A surface built mostly from loops asks a binder to do two things at once: cover exposed hydrophobic side chains, and satisfy the hydroxyls, backbone groups and charges around them, which would otherwise interact with water. The site considered here, on a blue (type 1) copper domain-containing protein from Candidatus Nitrosocosmicus sp. SS, is such a surface.

The target sequence is: MIVGPIQNANSQSADTIANHAVVDNRGITNKVSNNSSVIEGVTVRIVPGATLLTDTAYNPNPIKIMRGQTVLWLNEDSGFHTVTSGGVNDPNSGILFDSGLTGPTMLSSKGKTFSYQFNVPGEFPYYCILHPGMVGTVTVT

The starting design, a 66-residue minibinder, is: QRLEREYRVRGRATRETDPDTGEEYYRVTFDIIPEDAPDPDRLGPGSERIPARFTKARAERILAKI

However reasonable they seem, the structures and binding effects described here are all computed, not measured. Each mutant is made from the running best and compared with it.

The first mutant is F30->Y. In the binder's second strand, F30 rests against target L101, I129 and L130. The mutant ranks worse than the starting design, and it cannot be placed reliably on the target. Tyrosine adds only a hydroxyl, which probably finds neither room nor a hydrogen-bond partner among these aliphatic side chains.

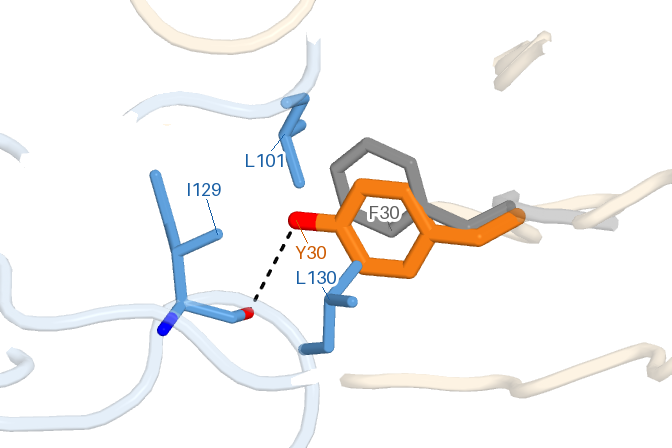
Binder F30->Y beside target L101, I129 and L130, with the old side chain gray, the new one orange and the target residues blue. The close-ups each come from a single predicted structure, whose polar contacts are dashed; a bond that most other predictions lack is treated as absent in the text.

R8->F/I62->N changes two lightly engaged binder residues: R8 in the first strand grazes target F80, and I62 in the helix grazes target L101. The pair is predicted to bind worse, with an uncertain binding mode. A polar amide may be a poor neighbor for leucine, but either mutation could be responsible.

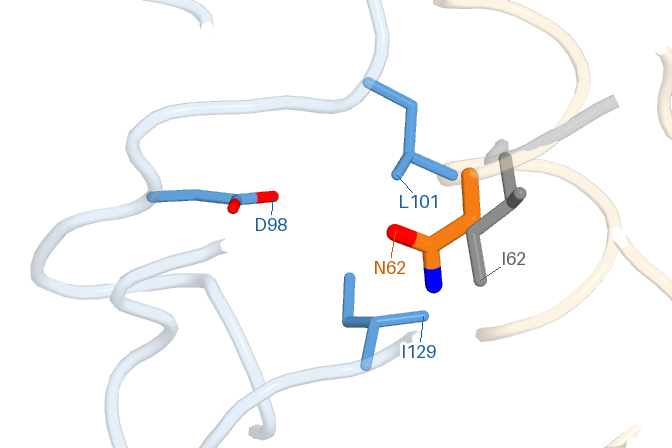
Binder I62->N with target D98, L101 and I129.

In Y7->I/F30->P, the binder gives up a first-strand tyrosine that lies against target F80, along with the ring that meets target L101, I129 and L130. This mutant ranks lower, and no dependable complex emerges. Proline lacks the backbone NH used in strand pairing, so a distorted sheet may compound the loss of aromatic surface.

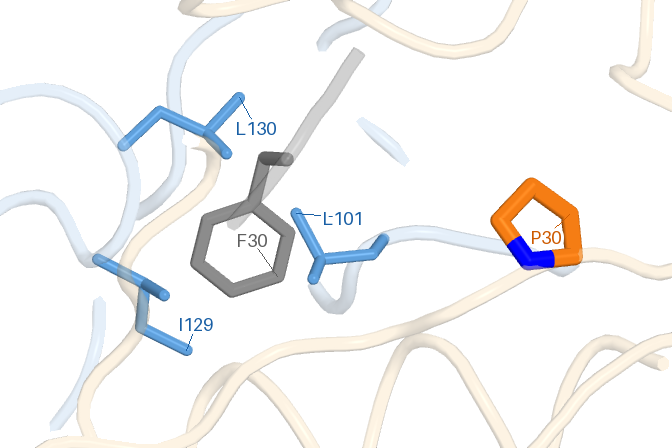
Binder F30->P with target L101, I129 and L130.

F30->W enlarges the binder ring that contacts target L101, I129 and L130. The mutation is expected to reduce affinity, and the indole's contacts cannot be assigned. Taken with the tyrosine result, this suggests that the patch selects for size and shape as well as aromatic character.

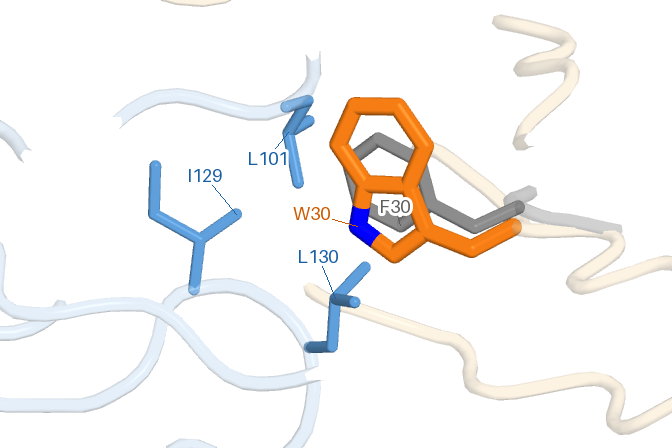
Binder F30->W near target L101, I129 and L130.

E6->Q/F30->Y combines tyrosine at the same hydrophobic patch with a change to binder E6, a loop residue that hydrogen-bonds to target S108 and S109. It ranks worse and yields no trustworthy geometry. Glutamine can still form hydrogen bonds, and the tyrosine, already unfavorable alone, may be explanation enough.

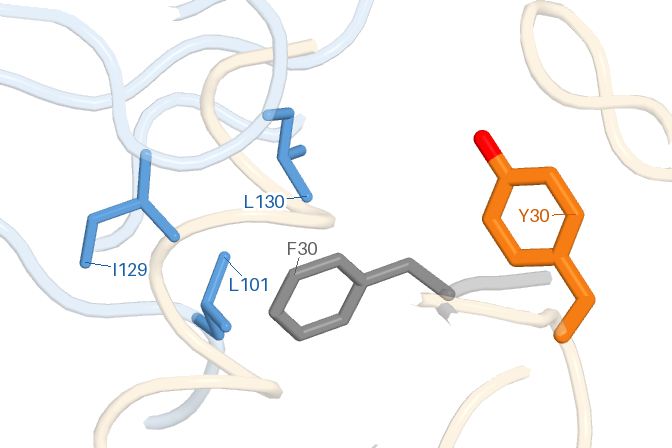
The binder's F30->Y mutation with target L101, I129 and L130.

F30->K/K65->R puts lysine opposite target L101, I129 and L130, and also alters binder K65, a helix residue with a backbone hydrogen bond to target T102. Predicted binding is worse, with the binder's placement unresolved. Burying a charge among hydrocarbons seems a likelier cost than exchanging one basic residue for another, although the two are not separated here.

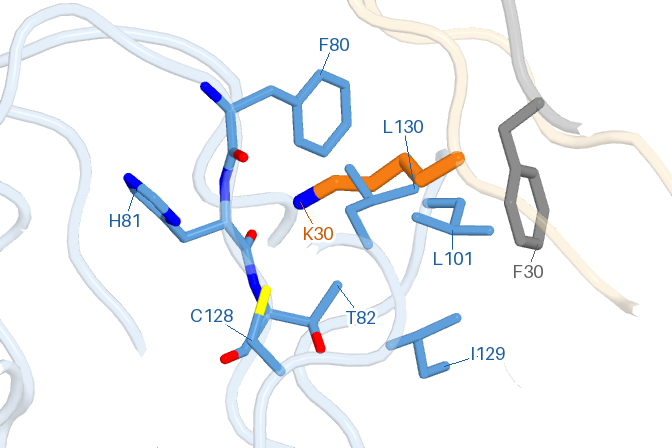
Binder F30->K with target residues including F80, L101, I129 and L130.

E16->R reverses a charge in the binder's first strand, at a position with no persistent target contact. The mutant ranks about the same, so the starting design remains the running best. Arginine likewise finds no lasting partner, which is consistent with a neutral result.

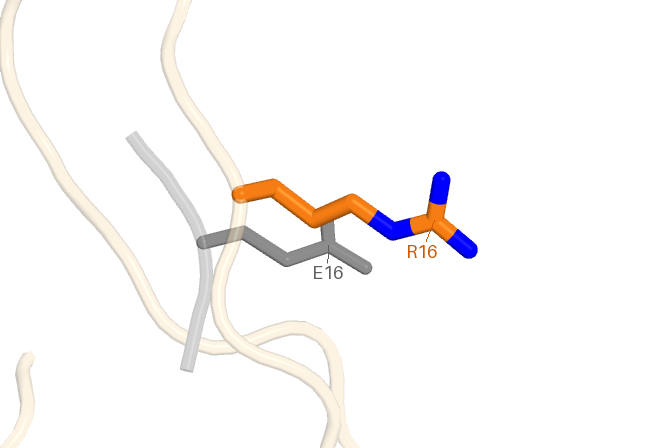
Binder E16->R, with no target residue near enough to draw.

E48->M/F54->W alters the binder's third strand, where E48 brushes target H131 and F54 brushes target Y127 and I129. The mutant ranks lower and has no well-defined binding mode. Tryptophan may be too bulky here, or methionine may be a poor substitute for glutamate.

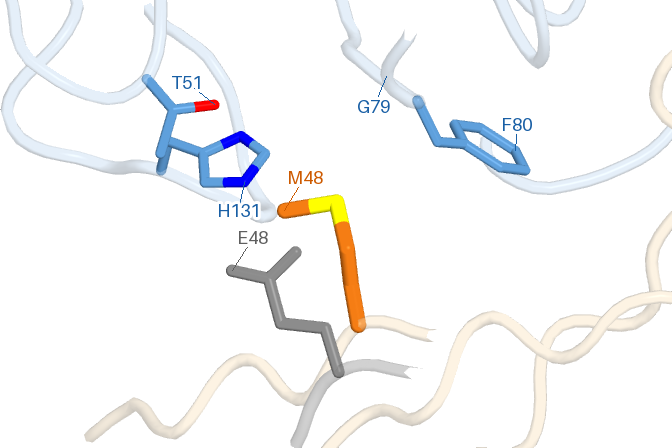
Binder E48->M with target G79, F80 and H131.

E6->W/I32->T replaces the binder glutamate that hydrogen-bonds to target S108 and S109, and a second-strand isoleucine that sits against target F80 and L130. Together the mutations are expected to reduce affinity, and the new contacts are uncertain. Threonine keeps isoleucine's branching but is smaller and more polar, so it may cover the hydrophobic patch less well. The tryptophan could also contribute.

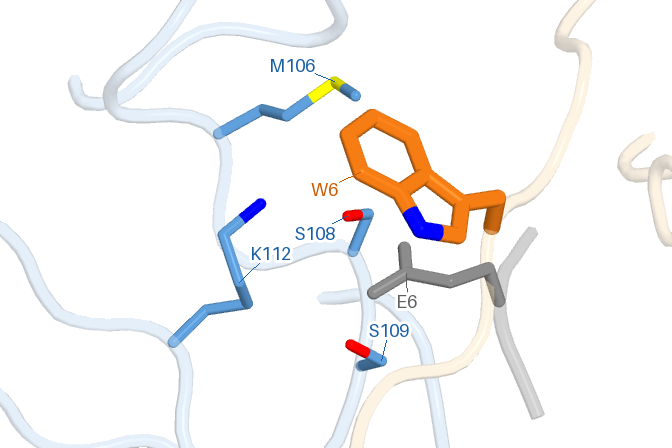
Binder E6->W with target M106, S108, S109 and K112.

F54->H/R61->K changes the binder ring that skims target Y127 and I129, and a helix arginine that hydrogen-bonds to the backbone of target S93. This mutant ranks far better and becomes the running best. Binder H54 hydrogen-bonds to the backbone of target I129 while nestling against I129 and P132, and binder K61 bonds to the backbone of target P91. Histidine plausibly suits this spot because it combines a compact, flat ring with polar nitrogens, though the credit belongs to the pair.

Contacts also shift elsewhere. Binder E4 leaves target K110 for a salt bridge with K112, binder Y7 meets target S108, and binder A52 meets target P132. Binder E6 loses its hydrogen bonds to target S108 and S109. Some of the gain may therefore come from a reseating of the whole binder.

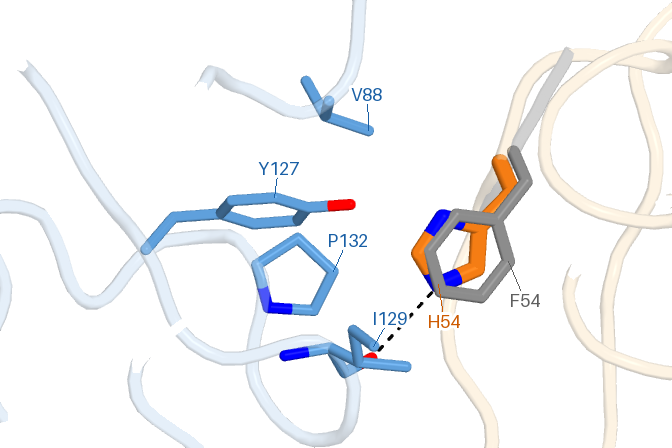
Binder F54->H with target V88, Y127, I129 and P132.

E16->R is next made in this new background, where binder E16 still has no stable contact with the target. This time it is predicted to bind better, and it is carried forward. R16 makes no steady contact either, so the interface does not explain the gain.

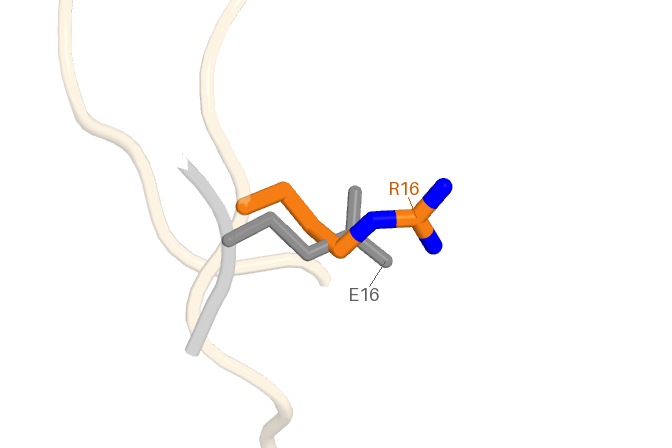
E16->R in the binder's first strand, with no target residue close enough to show.

A57->R/K65->I changes two positions in the binder's helix. A57 lightly touches target P91, while K65 now forms a salt bridge with target D98. The mutant ranks far lower, with no reliable docked arrangement. Isoleucine cannot preserve the ion pair, and arginine may crowd the target loop that alanine just reaches.

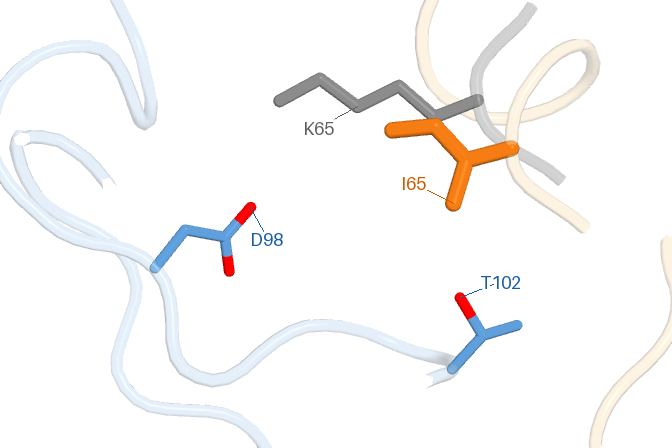
Binder K65->I with target D98 and T102.

F30->Y/E48->M revisits two mutations in the running best, where binder F30 still lies against target L101, I129 and L130, and binder E48 grazes target F80. The combination is predicted to bind far worse, and its contacts cannot be established. The added hydroxyl is again a reasonable suspect, although methionine has also appeared only in unfavorable mutants.

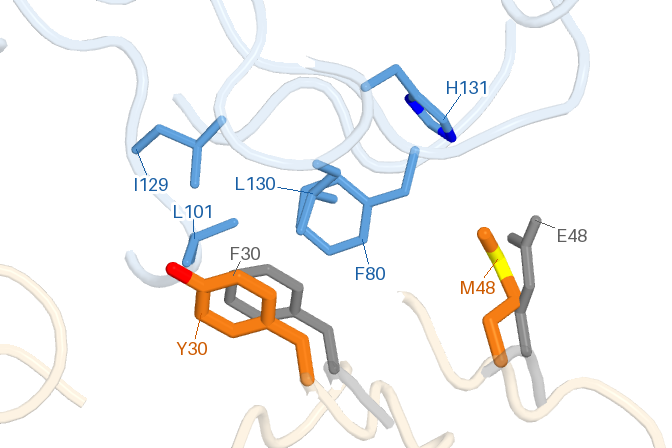
Binder F30->Y/E48->M with target F80, L101, I129, L130 and H131.

P51->I/R58->Q alters a third-strand proline that just reaches target L130, and a well-connected helix arginine. Binder R58 lies against target P91 and S93, and hydrogen-bonds to Y127 and the S93 backbone. The mutant ranks higher, and both mutations join the running best. Binder Q58 hydrogen-bonds to target S93 and Y127, binder I51 has no regular target contact, and binder H54 loses a contact with target V88. Glutamine may serve these polar partners with less flexible chain to immobilize, or removing proline may steady the strand.

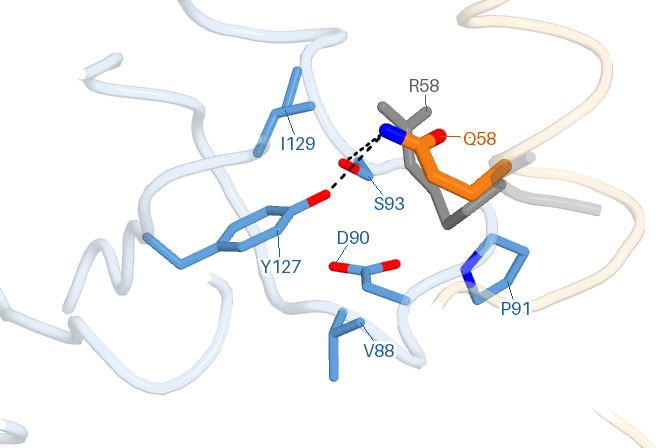
Binder R58->Q with target residues including P91, S93 and Y127.

I50->N/H54->W changes two residues in the binder's third strand: I50, which leans on target L130 and H131, and H54, which touches target I129 and hydrogen-bonds to its backbone. A large reduction in affinity is expected, and the bound orientation is unclear. Asparagine probably sacrifices hydrophobic packing, while the larger indole may be unable to reproduce histidine's hydrogen-bond geometry.

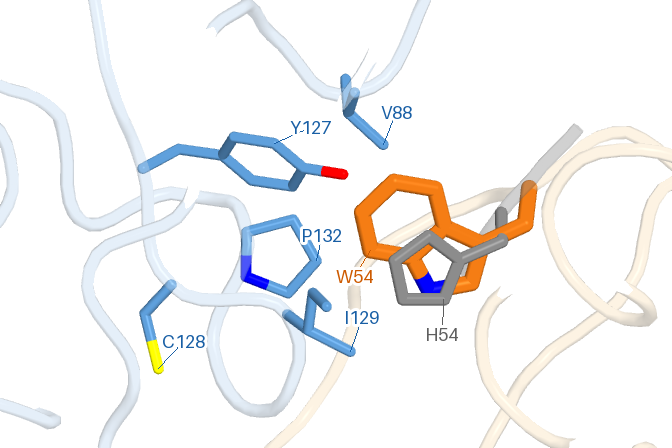
Binder H54->W with target V88, Y127, C128, I129 and P132.

Q58->N removes one methylene from the binder side chain that hydrogen-bonds to target S93 and Y127. The ranking is essentially unchanged, and glutamine stays. Binder N58 only grazes target V88, S93 and Y127, while binder H54 regains its contact with V88. Either that packing compensates, or the lost hydrogen bonds offer little advantage over bonds to water.

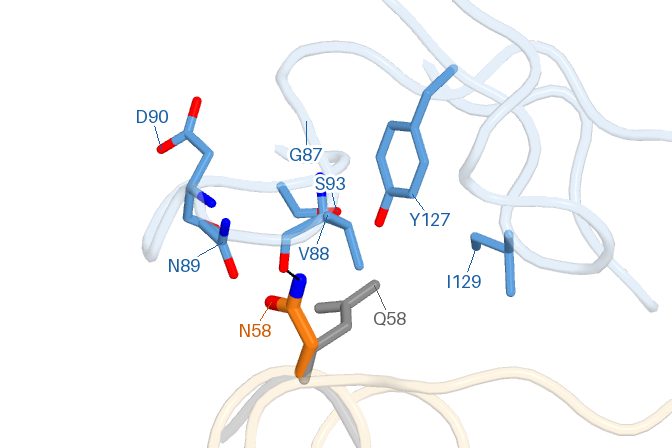
Binder Q58->N with target residues including V88, S93 and Y127.

I32->M/R53->M introduces methionine at binder I32, which rests on target F80, and at binder R53, a third-strand residue in glancing contact with target V88 and P132. This mutant ranks far worse and gives no credible complex. A flexible, unbranched chain may fit the F80 ring less snugly than isoleucine, though losing the arginine could matter too.

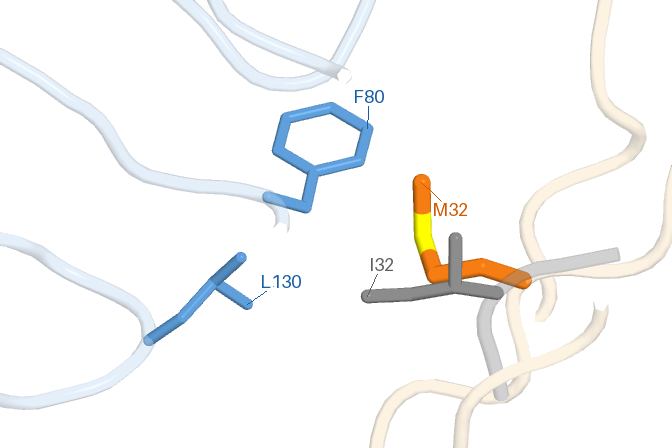
Binder I32->M with target F80 and L130.

A52->M/K65->Y enlarges a third-strand alanine tucked against target P132, and replaces the helix lysine, which at this stage only brushes target D98 and T102. The binder is predicted to bind far worse, and its new contacts remain undefined. Methionine may prevent the close approach that alanine allows, and tyrosine removes a positive charge near the target's aspartate.

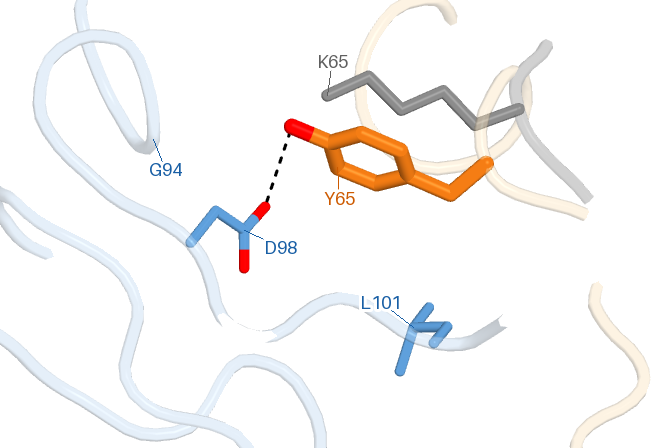
Binder K65->Y with target G94, D98 and L101.

V9->I/I32->T alters two binder residues that share target F80: V9 in the first strand, which also touches target L101, and I32 in the second. The mutant ranks far lower. Yet both new side chains still meet target F80, and binder I9 keeps target L101 while adding L130, so the contacts alone do not explain the loss. Threonine's hydroxyl may be costly to bury, or the larger residue at position 9 may crowd the patch.

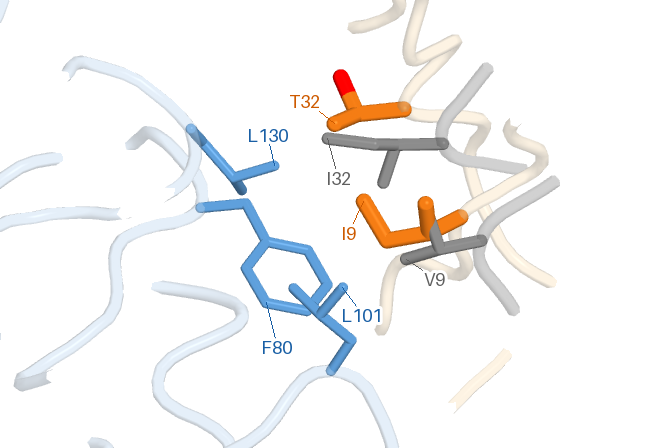
Binder V9->I/I32->T with target F80, L101 and L130.

The best design overall carries E16->R/P51->I/F54->H/R58->Q/R61->K. It ranks far better than the starting design, and its interface is predicted with confidence.

Its sequence is: QRLEREYRVRGRATRRTDPDTGEEYYRVTFDIIPEDAPDPDRLGPGSERIIARHTKAQAEKILAKI

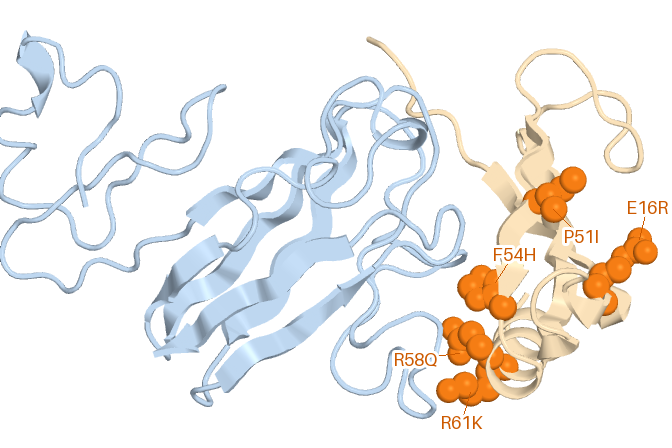
The whole final complex, with the target pale blue, the binder pale orange and the side chains that differ from the start as orange spheres.

The predictions favor a binder that covers target F80, L101, I129 and L130 with closely fitted nonpolar side chains. Binder V9, F30, I32 and I50 supply these from the sheet, supported by I62 and I66. The evidence is clearest at binder position 30, where phenylalanine is preferred to both tyrosine and tryptophan. Paired mutations suggest keeping isoleucine at binder positions 32 and 50, and a small residue at 52 against target P132.

Around this core, the predictions favor compact polar groups. Binder H54, introduced together with K61, reaches the backbone of target I129. Binder position 58, near target S93 and Y127, accepts either glutamine or asparagine. Binder Y7 and T55 add contacts with target S108 and N89, and lysine seems worth keeping at binder position 65, near target D98. The changes to avoid, judging largely from paired mutations, are polar or charged groups in the hydrophobic core, proline in its strands, and extra bulk at binder positions 30, 52 and 54.